Designing a minibinder for an HTH cro/C1-type domain-containing protein

The target is a protein containing a cro/C1-type helix-turn-helix (HTH) domain, and the sequence here may be only part of it. Its binding site is largely helical and mixes hydrophobic, polar and positively charged side chains.

Target sequence: MNIKNQTQDRQQILIDLYMQYLLNEITLGQLLAYLRKNILSMSQEQYANLVGISRRTLTDIEQDKGKLTQSVLDKVFKPLGLKAGLVPTHEHIVKKIIKPLE

The starting minibinder, 78 residues long: HKTEAEAKAELTALVEKYLANDPDIVEFIKKVLDKAKEYSEEDLAWAVYWMLMGAGDLSEENLDEIVDVLEEFAELAQ

Structure prediction before any mutation:
């Protein structure tokens, strides 16, 4: 298997999903679920074990339920290469941030 | 002729050496390696590779060294 030749496809998946999240097209929980499945190919059980939370807690997070602390957010997104942060509420500001990446 | 245990030890040592600045990522990788039988060969290699890519400044040469051992371990763990 040549793992490096397939990296660009997975990086593009991350970029596309993160942009959808920034544009409010998907929720934080949907972002987590899509990245878990499409980047790491892990079940909820495998991923919950990896990041040290219960499967019930992971399911709640992915369904946008329950209360999230910043420490939990950082923990569940760290294997995916993301950390908790602030996103501008104004769409035109978000679009200015995204455009430099073009 | 390398055993799974030898490949795992070599891989763990390289990860600890090159990702010393990211102890959480090192811990995540170790957890995946410890549960290698729960993953297909491809899924195991890819999960570890993705976390390596996110962990810090790895030179191309160092990343290639880790990937060679990672692919070998993933085969042996089947």
């Amino acid at each position: 298997m040549n793992i490096k030749n397939q990296t660009q496809d997975r990086q593009q998946i991350l970029i596309d999903l993160y942009m959808q999240y920034l544009l409010n097209e998907i929720t934080l929980g949907q972002l987590l679920a899509y990245l878990r499945k499409n980047i790491l190919s892990m079940s909820q059980e495998q991923y919950a074990n990896l990041v040290g939370i219960s499967r019930r807690t992971l399911t709640d997070i992915e369904q946008d339920k329950g209360k999230l602390t910043q420490s939990v957010l950082d923990k569940v997104f760290k294997p995916l290469g993301l950390k908790a942060g602030l996103v501008p509420t104004h769409e035109h500001i978000v679009k200015k941030i995204i455009k430099p990446l073009e | 002729h390398k055993t799974e245990a030898e490949a795992k030890a070599e891989l763990t040592a390289l990860v600890e050496k090159y990702l010393a600045n990211d102890p959480d990522i090192v811990e995540f990788i170790k957890k995946v390696l410890d549960k290698a039988k729960e993953y297909s060969e491809e899924d195991l290699a890819w999960a570890v590779y993705w976390m390596l890519m996110g962990a810090g400044d790895l030179s191309e040469e160092n990343l290639d060294e880790i990937v060679d051992v990672l692919e070998e371990f993933a085969e042996l763990a089947q």

All structures and binding changes described here are computed predictions, not experimental observations. Each variant is made from and compared with the baseline, the best design so far. Residues belong to the binder unless identified as the target's.

1. Problem: What is the binding outcome of K31I, E38H and A47I together? Solution: Predicted binding is impaired, so the starting design remains the baseline. In helix 2, I31 still touches target L50 but cannot hydrogen-bond to its backbone as lysine does, and H38 loses a backbone hydrogen bond to target Q46. In helix 3, I47 gains contact with target L40 and M42. The lost bonds may outweigh that packing, but no change is isolated.

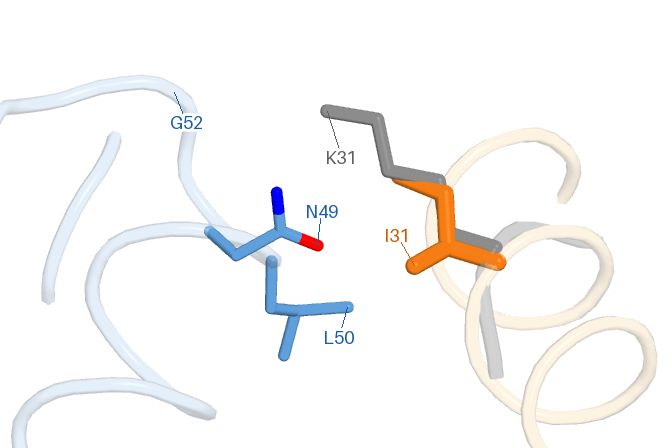
K31I near target N49, L50 and G52, with the old side chain gray, the new one orange and target residues blue. Throughout, dashed lines are the polar contacts of just the one model drawn; the discussion ignores those that don't recur across predictions.

2. Problem: Do E38D, Y39A and E71S weaken or strengthen the binder's grip? Solution: They weaken the modelled grip and are dropped. D38 loses hold of target Q46, and removing the loop's Y39 ring ends its packing against target M42 and Q46. Position 71, in helix 4, only grazes the target either way, so the first two changes are likelier causes.

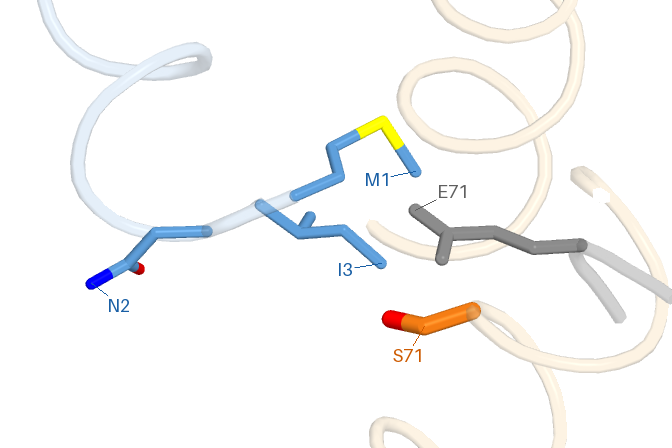
E71S near target M1, N2 and I3.

3. Problem: Does the K31S variant enhance binding? Solution: No, predicted binding is unaltered, and the baseline stays. The short serine gives up the backbone hydrogen bond and most contact with target L50. This suggests that losing that bond does not alone explain the first variant.

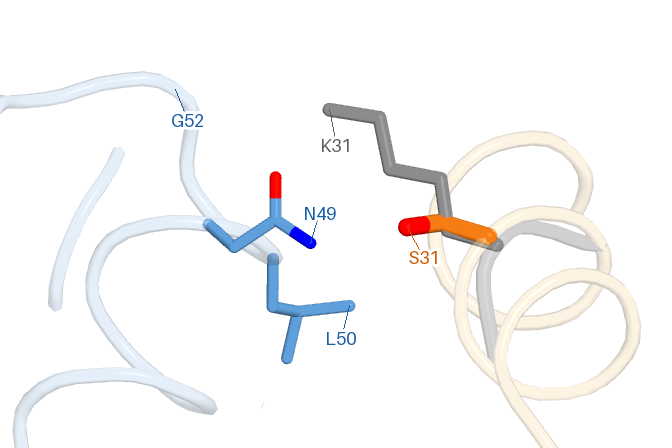
K31S beside target N49, L50 and G52.

4. Problem: Is D64W deleterious to binding? Solution: No, it is predicted to be neutral, and D64 stays. This helix 4 position trades a salt bridge with target K4 for packing against the same lysine. A ring lying along the lysine's hydrocarbon stem may compensate for the lost charge pair.

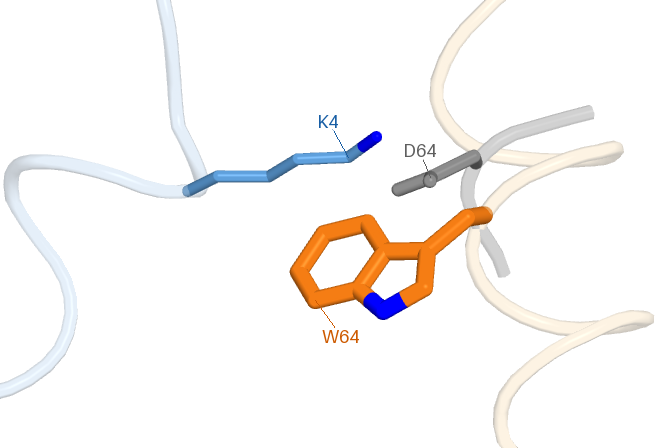
D64W beside target K4.

5. Problem: Does the E60D variant gain or lose affinity against the baseline? Solution: Neither; computed affinity is conserved, and E60 stays. Aspartate keeps the charge in helix 4 but is one carbon shorter, and the salt bridge to target K4 disappears. That bridge appears dispensable, perhaps because D64 also pairs with this lysine.

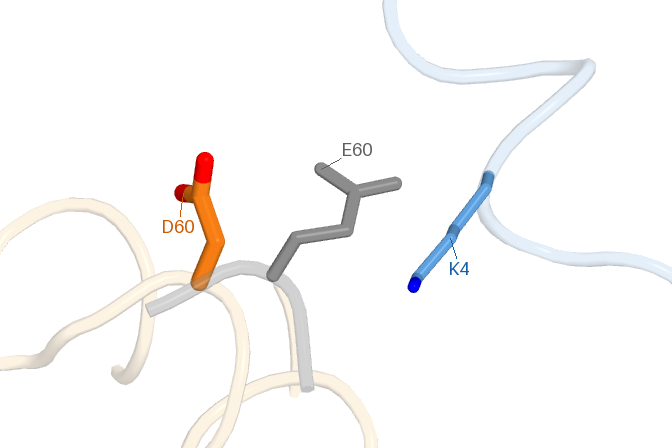
E60D near target K4.

6. Problem: How does Y39F affect binding? Solution: Predicted binding is unchanged, so the baseline stands. Phenylalanine still rests against target M42, though no longer against target Q46, while E38 and D43 gain hydrogen bonds to target Q46 and S41, respectively. The tyrosine hydroxyl seems unnecessary.

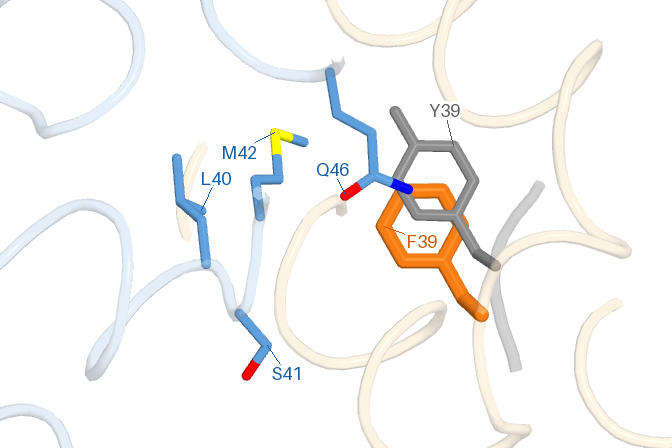
Y39F with target L40, S41, M42 and Q46.

7. Problem: Does A47Q loosen or tighten the grip on the target? Solution: It tightens the modelled grip and joins the baseline. Alanine in helix 3 scarcely reaches target L40 and M42. Glutamine lies against both and hydrogen-bonds to the backbone of target L40. Its length probably fills spare room while its amide satisfies a polar backbone group.

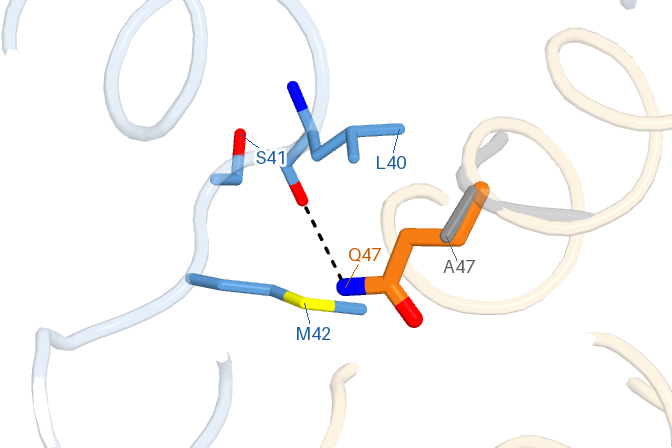
A47Q with target L40, S41 and M42.

8. Problem: Does combining F28M, Y39F and D43E enhance binding? Solution: Yes, it enhances predicted binding, and all three changes are carried forward. In helix 2, M28 keeps contact with target L50 and P79 and exchanges target K78 for V51, so flexible methionine may fit this hydrophobic patch better. F39 preserves the ring's contacts, and the longer E43 in helix 3 settles against target S41. The D24 salt bridge to target K78 and the Y49 hydrogen bond to target T7 are lost. No single change can take the credit.

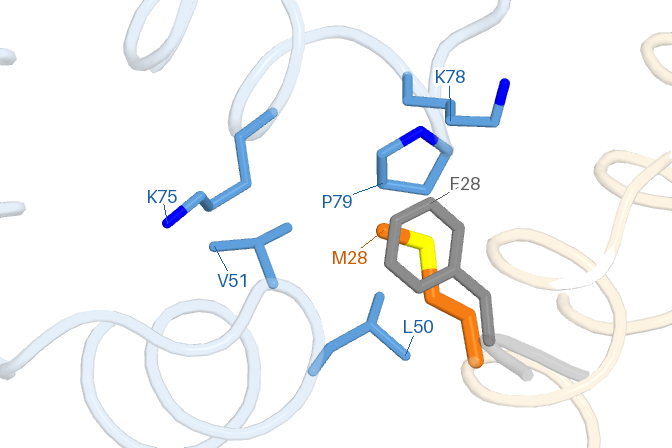
F28M among target L50, V51, K75, K78 and P79.

9. Problem: Is D24E harmful to binding? Solution: No, the prediction is neutral, and D24 stays. Either acid at this helix 2 position leans against target K78, and the extra length does not restore the salt bridge.

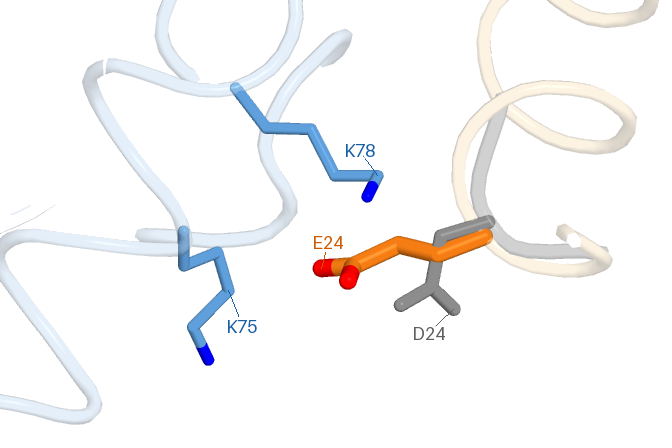
D24E near target K75 and K78.

10. Problem: Does the variant with K35L, E41L and Q47Y gain or lose affinity? Solution: It loses predicted affinity and is set aside. Y47 retains glutamine's contacts with target L40 and M42, including the backbone hydrogen bond. Positions 35 and 41, in helices 2 and 3, have little target contact before or after. Elsewhere, K31 loses its hydrogen bond to target L50 and E43 its packing against target S41, but other contacts form, leaving the cause unclear.

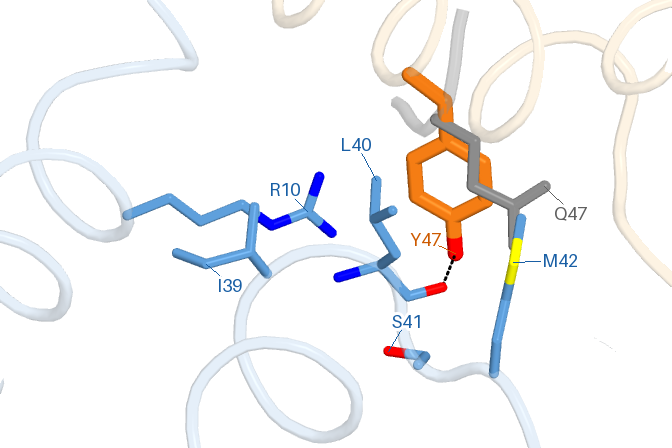
Q47Y with target R10, I39, L40, S41 and M42.

11. Problem: What is the binding outcome of D24I, I25P and E38T? Solution: Predicted binding is greatly impaired, and the baseline stands. I24 still meets target K78, but P25 nearly loses that contact, and T38 lacks glutamate's hydrogen bond to target Q46. Proline has no backbone NH and may distort helix 2, which would fit M28 slipping off target V51, though its effect is not isolated.

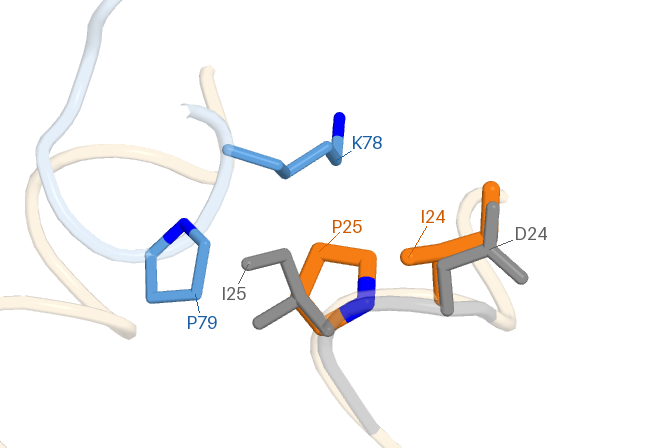
D24I and I25P near target K78 and P79.

12. Problem: Does W50Y weaken or strengthen the binder's hold? Solution: It weakens the computed hold, so W50 stays. From helix 3, tryptophan spans target R10, Q11, L14, I39, L40 and L80. Tyrosine keeps the hydrogen bond to the backbone of target L80 but loses target R10, Q11 and L14. Its smaller ring probably underfills this largely hydrophobic pocket.

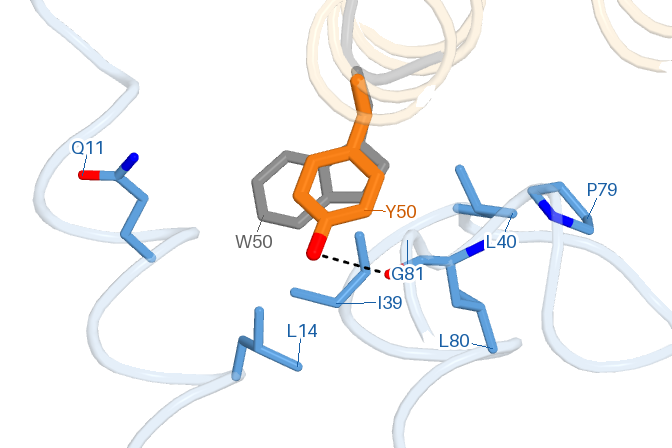
W50Y among target Q11, L14, I39, L40 and L80.

13. Problem: Does the A7L variant enhance binding? Solution: No, it reduces predicted binding and is dropped. Neither residue at this helix 1 position makes lasting contact with the target. Contacts shift elsewhere, with Q47 leaving target M42, for example. The bulkier leucine might disturb the binder's own fold, but no direct contact explains the result.

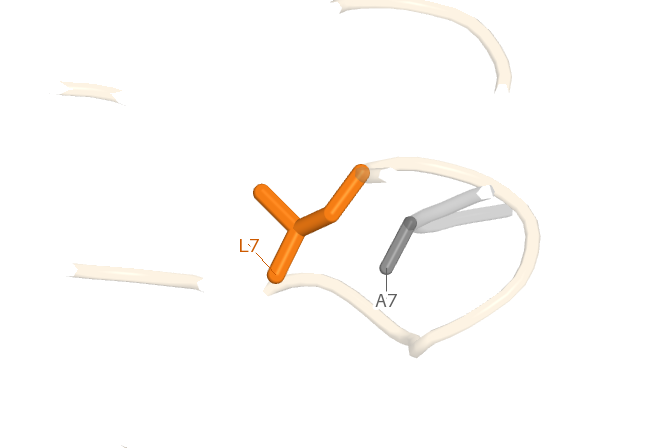
A7L, with no target residue close enough to be drawn.

14. Problem: Is E41M deleterious to binding? Solution: No, it is modelled as neutral, and E41 stays. Methionine in helix 3 nestles against target M1, which glutamate only brushes. Packing against a potentially mobile chain end may be worth little.

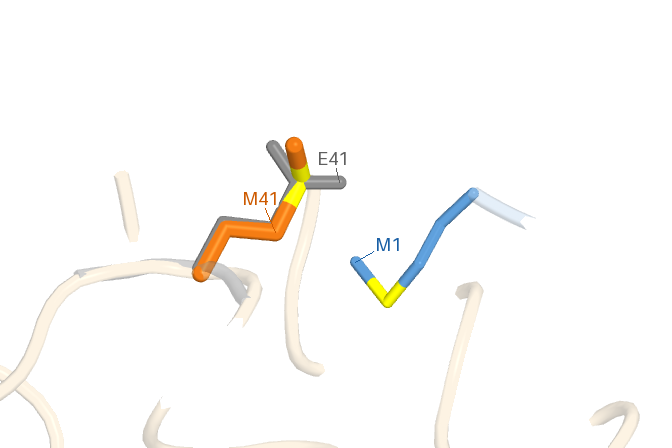
E41M beside target M1.

15. Problem: Does the D24K variant gain or lose affinity? Solution: Neither; expected affinity is conserved, and the baseline holds. Lysine touches target K78 as aspartate does, despite the reversed charge. Together with D24E, this suggests that charge matters little here.

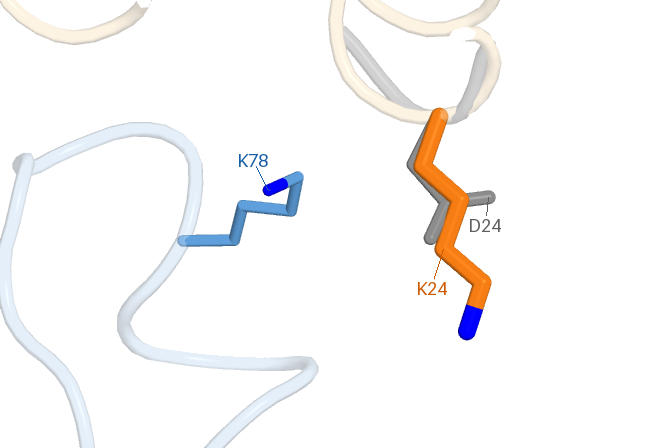
D24K beside target K78.

16. Problem: How does W46Q affect binding? Solution: Predicted binding improves, making this variant the baseline. In helix 3, tryptophan lies against target I3, Q6, T7 and R10 and hydrogen-bonds to the backbone of target I39. Glutamine keeps the packing against target Q6, T7 and R10 but bonds instead to target T7 and the backbone of target I3. E42 and W50 also gain contact with target Q6 and T7, respectively. A slim amide probably suits this polar helix face better than a bulky ring.

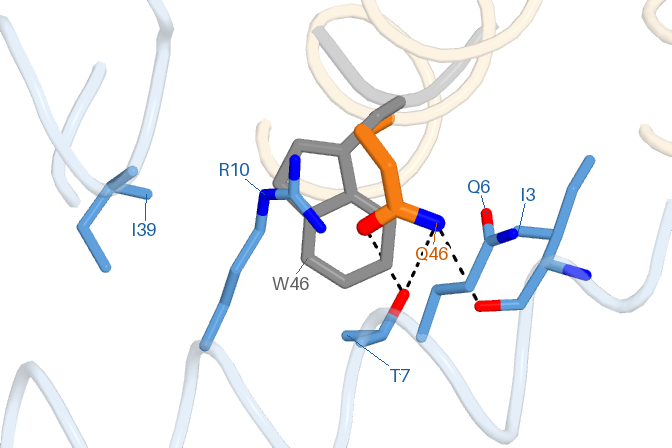
W46Q with target I3, Q6, T7, R10 and I39.

The best design carries F28M, Y39F, D43E, W46Q and A47Q. It is predicted to bind far better than the starting design, and its interface is modelled with confidence.

Final sequence: HKTEAEAKAELTALVEKYLANDPDIVEMIKKVLDKAKEFSEEELAQQVYWMLMGAGDLSEENLDEIVDVLEEFAELAQ

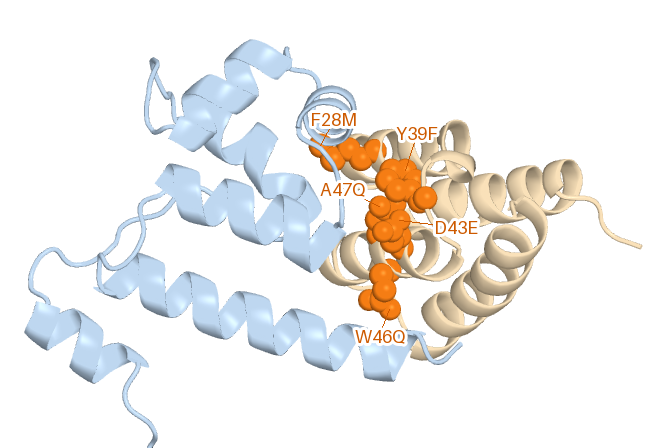
The final complex, with the target pale blue, the binder pale orange and side chains that differ from the start as orange spheres.

The predictions favor an interface centered on binder helix 3. Position 50 prefers tryptophan to the smaller tyrosine in the pocket around target L14, I39, L40 and L80. Positions 46 and 47 favor glutamines that both pack and hydrogen-bond, one at target I3 and T7, the other at target L40. Methionine at 28, phenylalanine at 39 and glutamate at 43 are favored as a set, covering the patches around target L50 and M42.

The predictions are indifferent to the single changes tried at positions 24, 31, 41, 60 and 64, even when a salt bridge is lost. They argue against shrinking W50 or placing leucine at position 7, away from the interface. Less certainly, since these changes come with others, they also disfavor proline at 25, removing the ring at 39, replacing E38, and isoleucine or tyrosine at 47.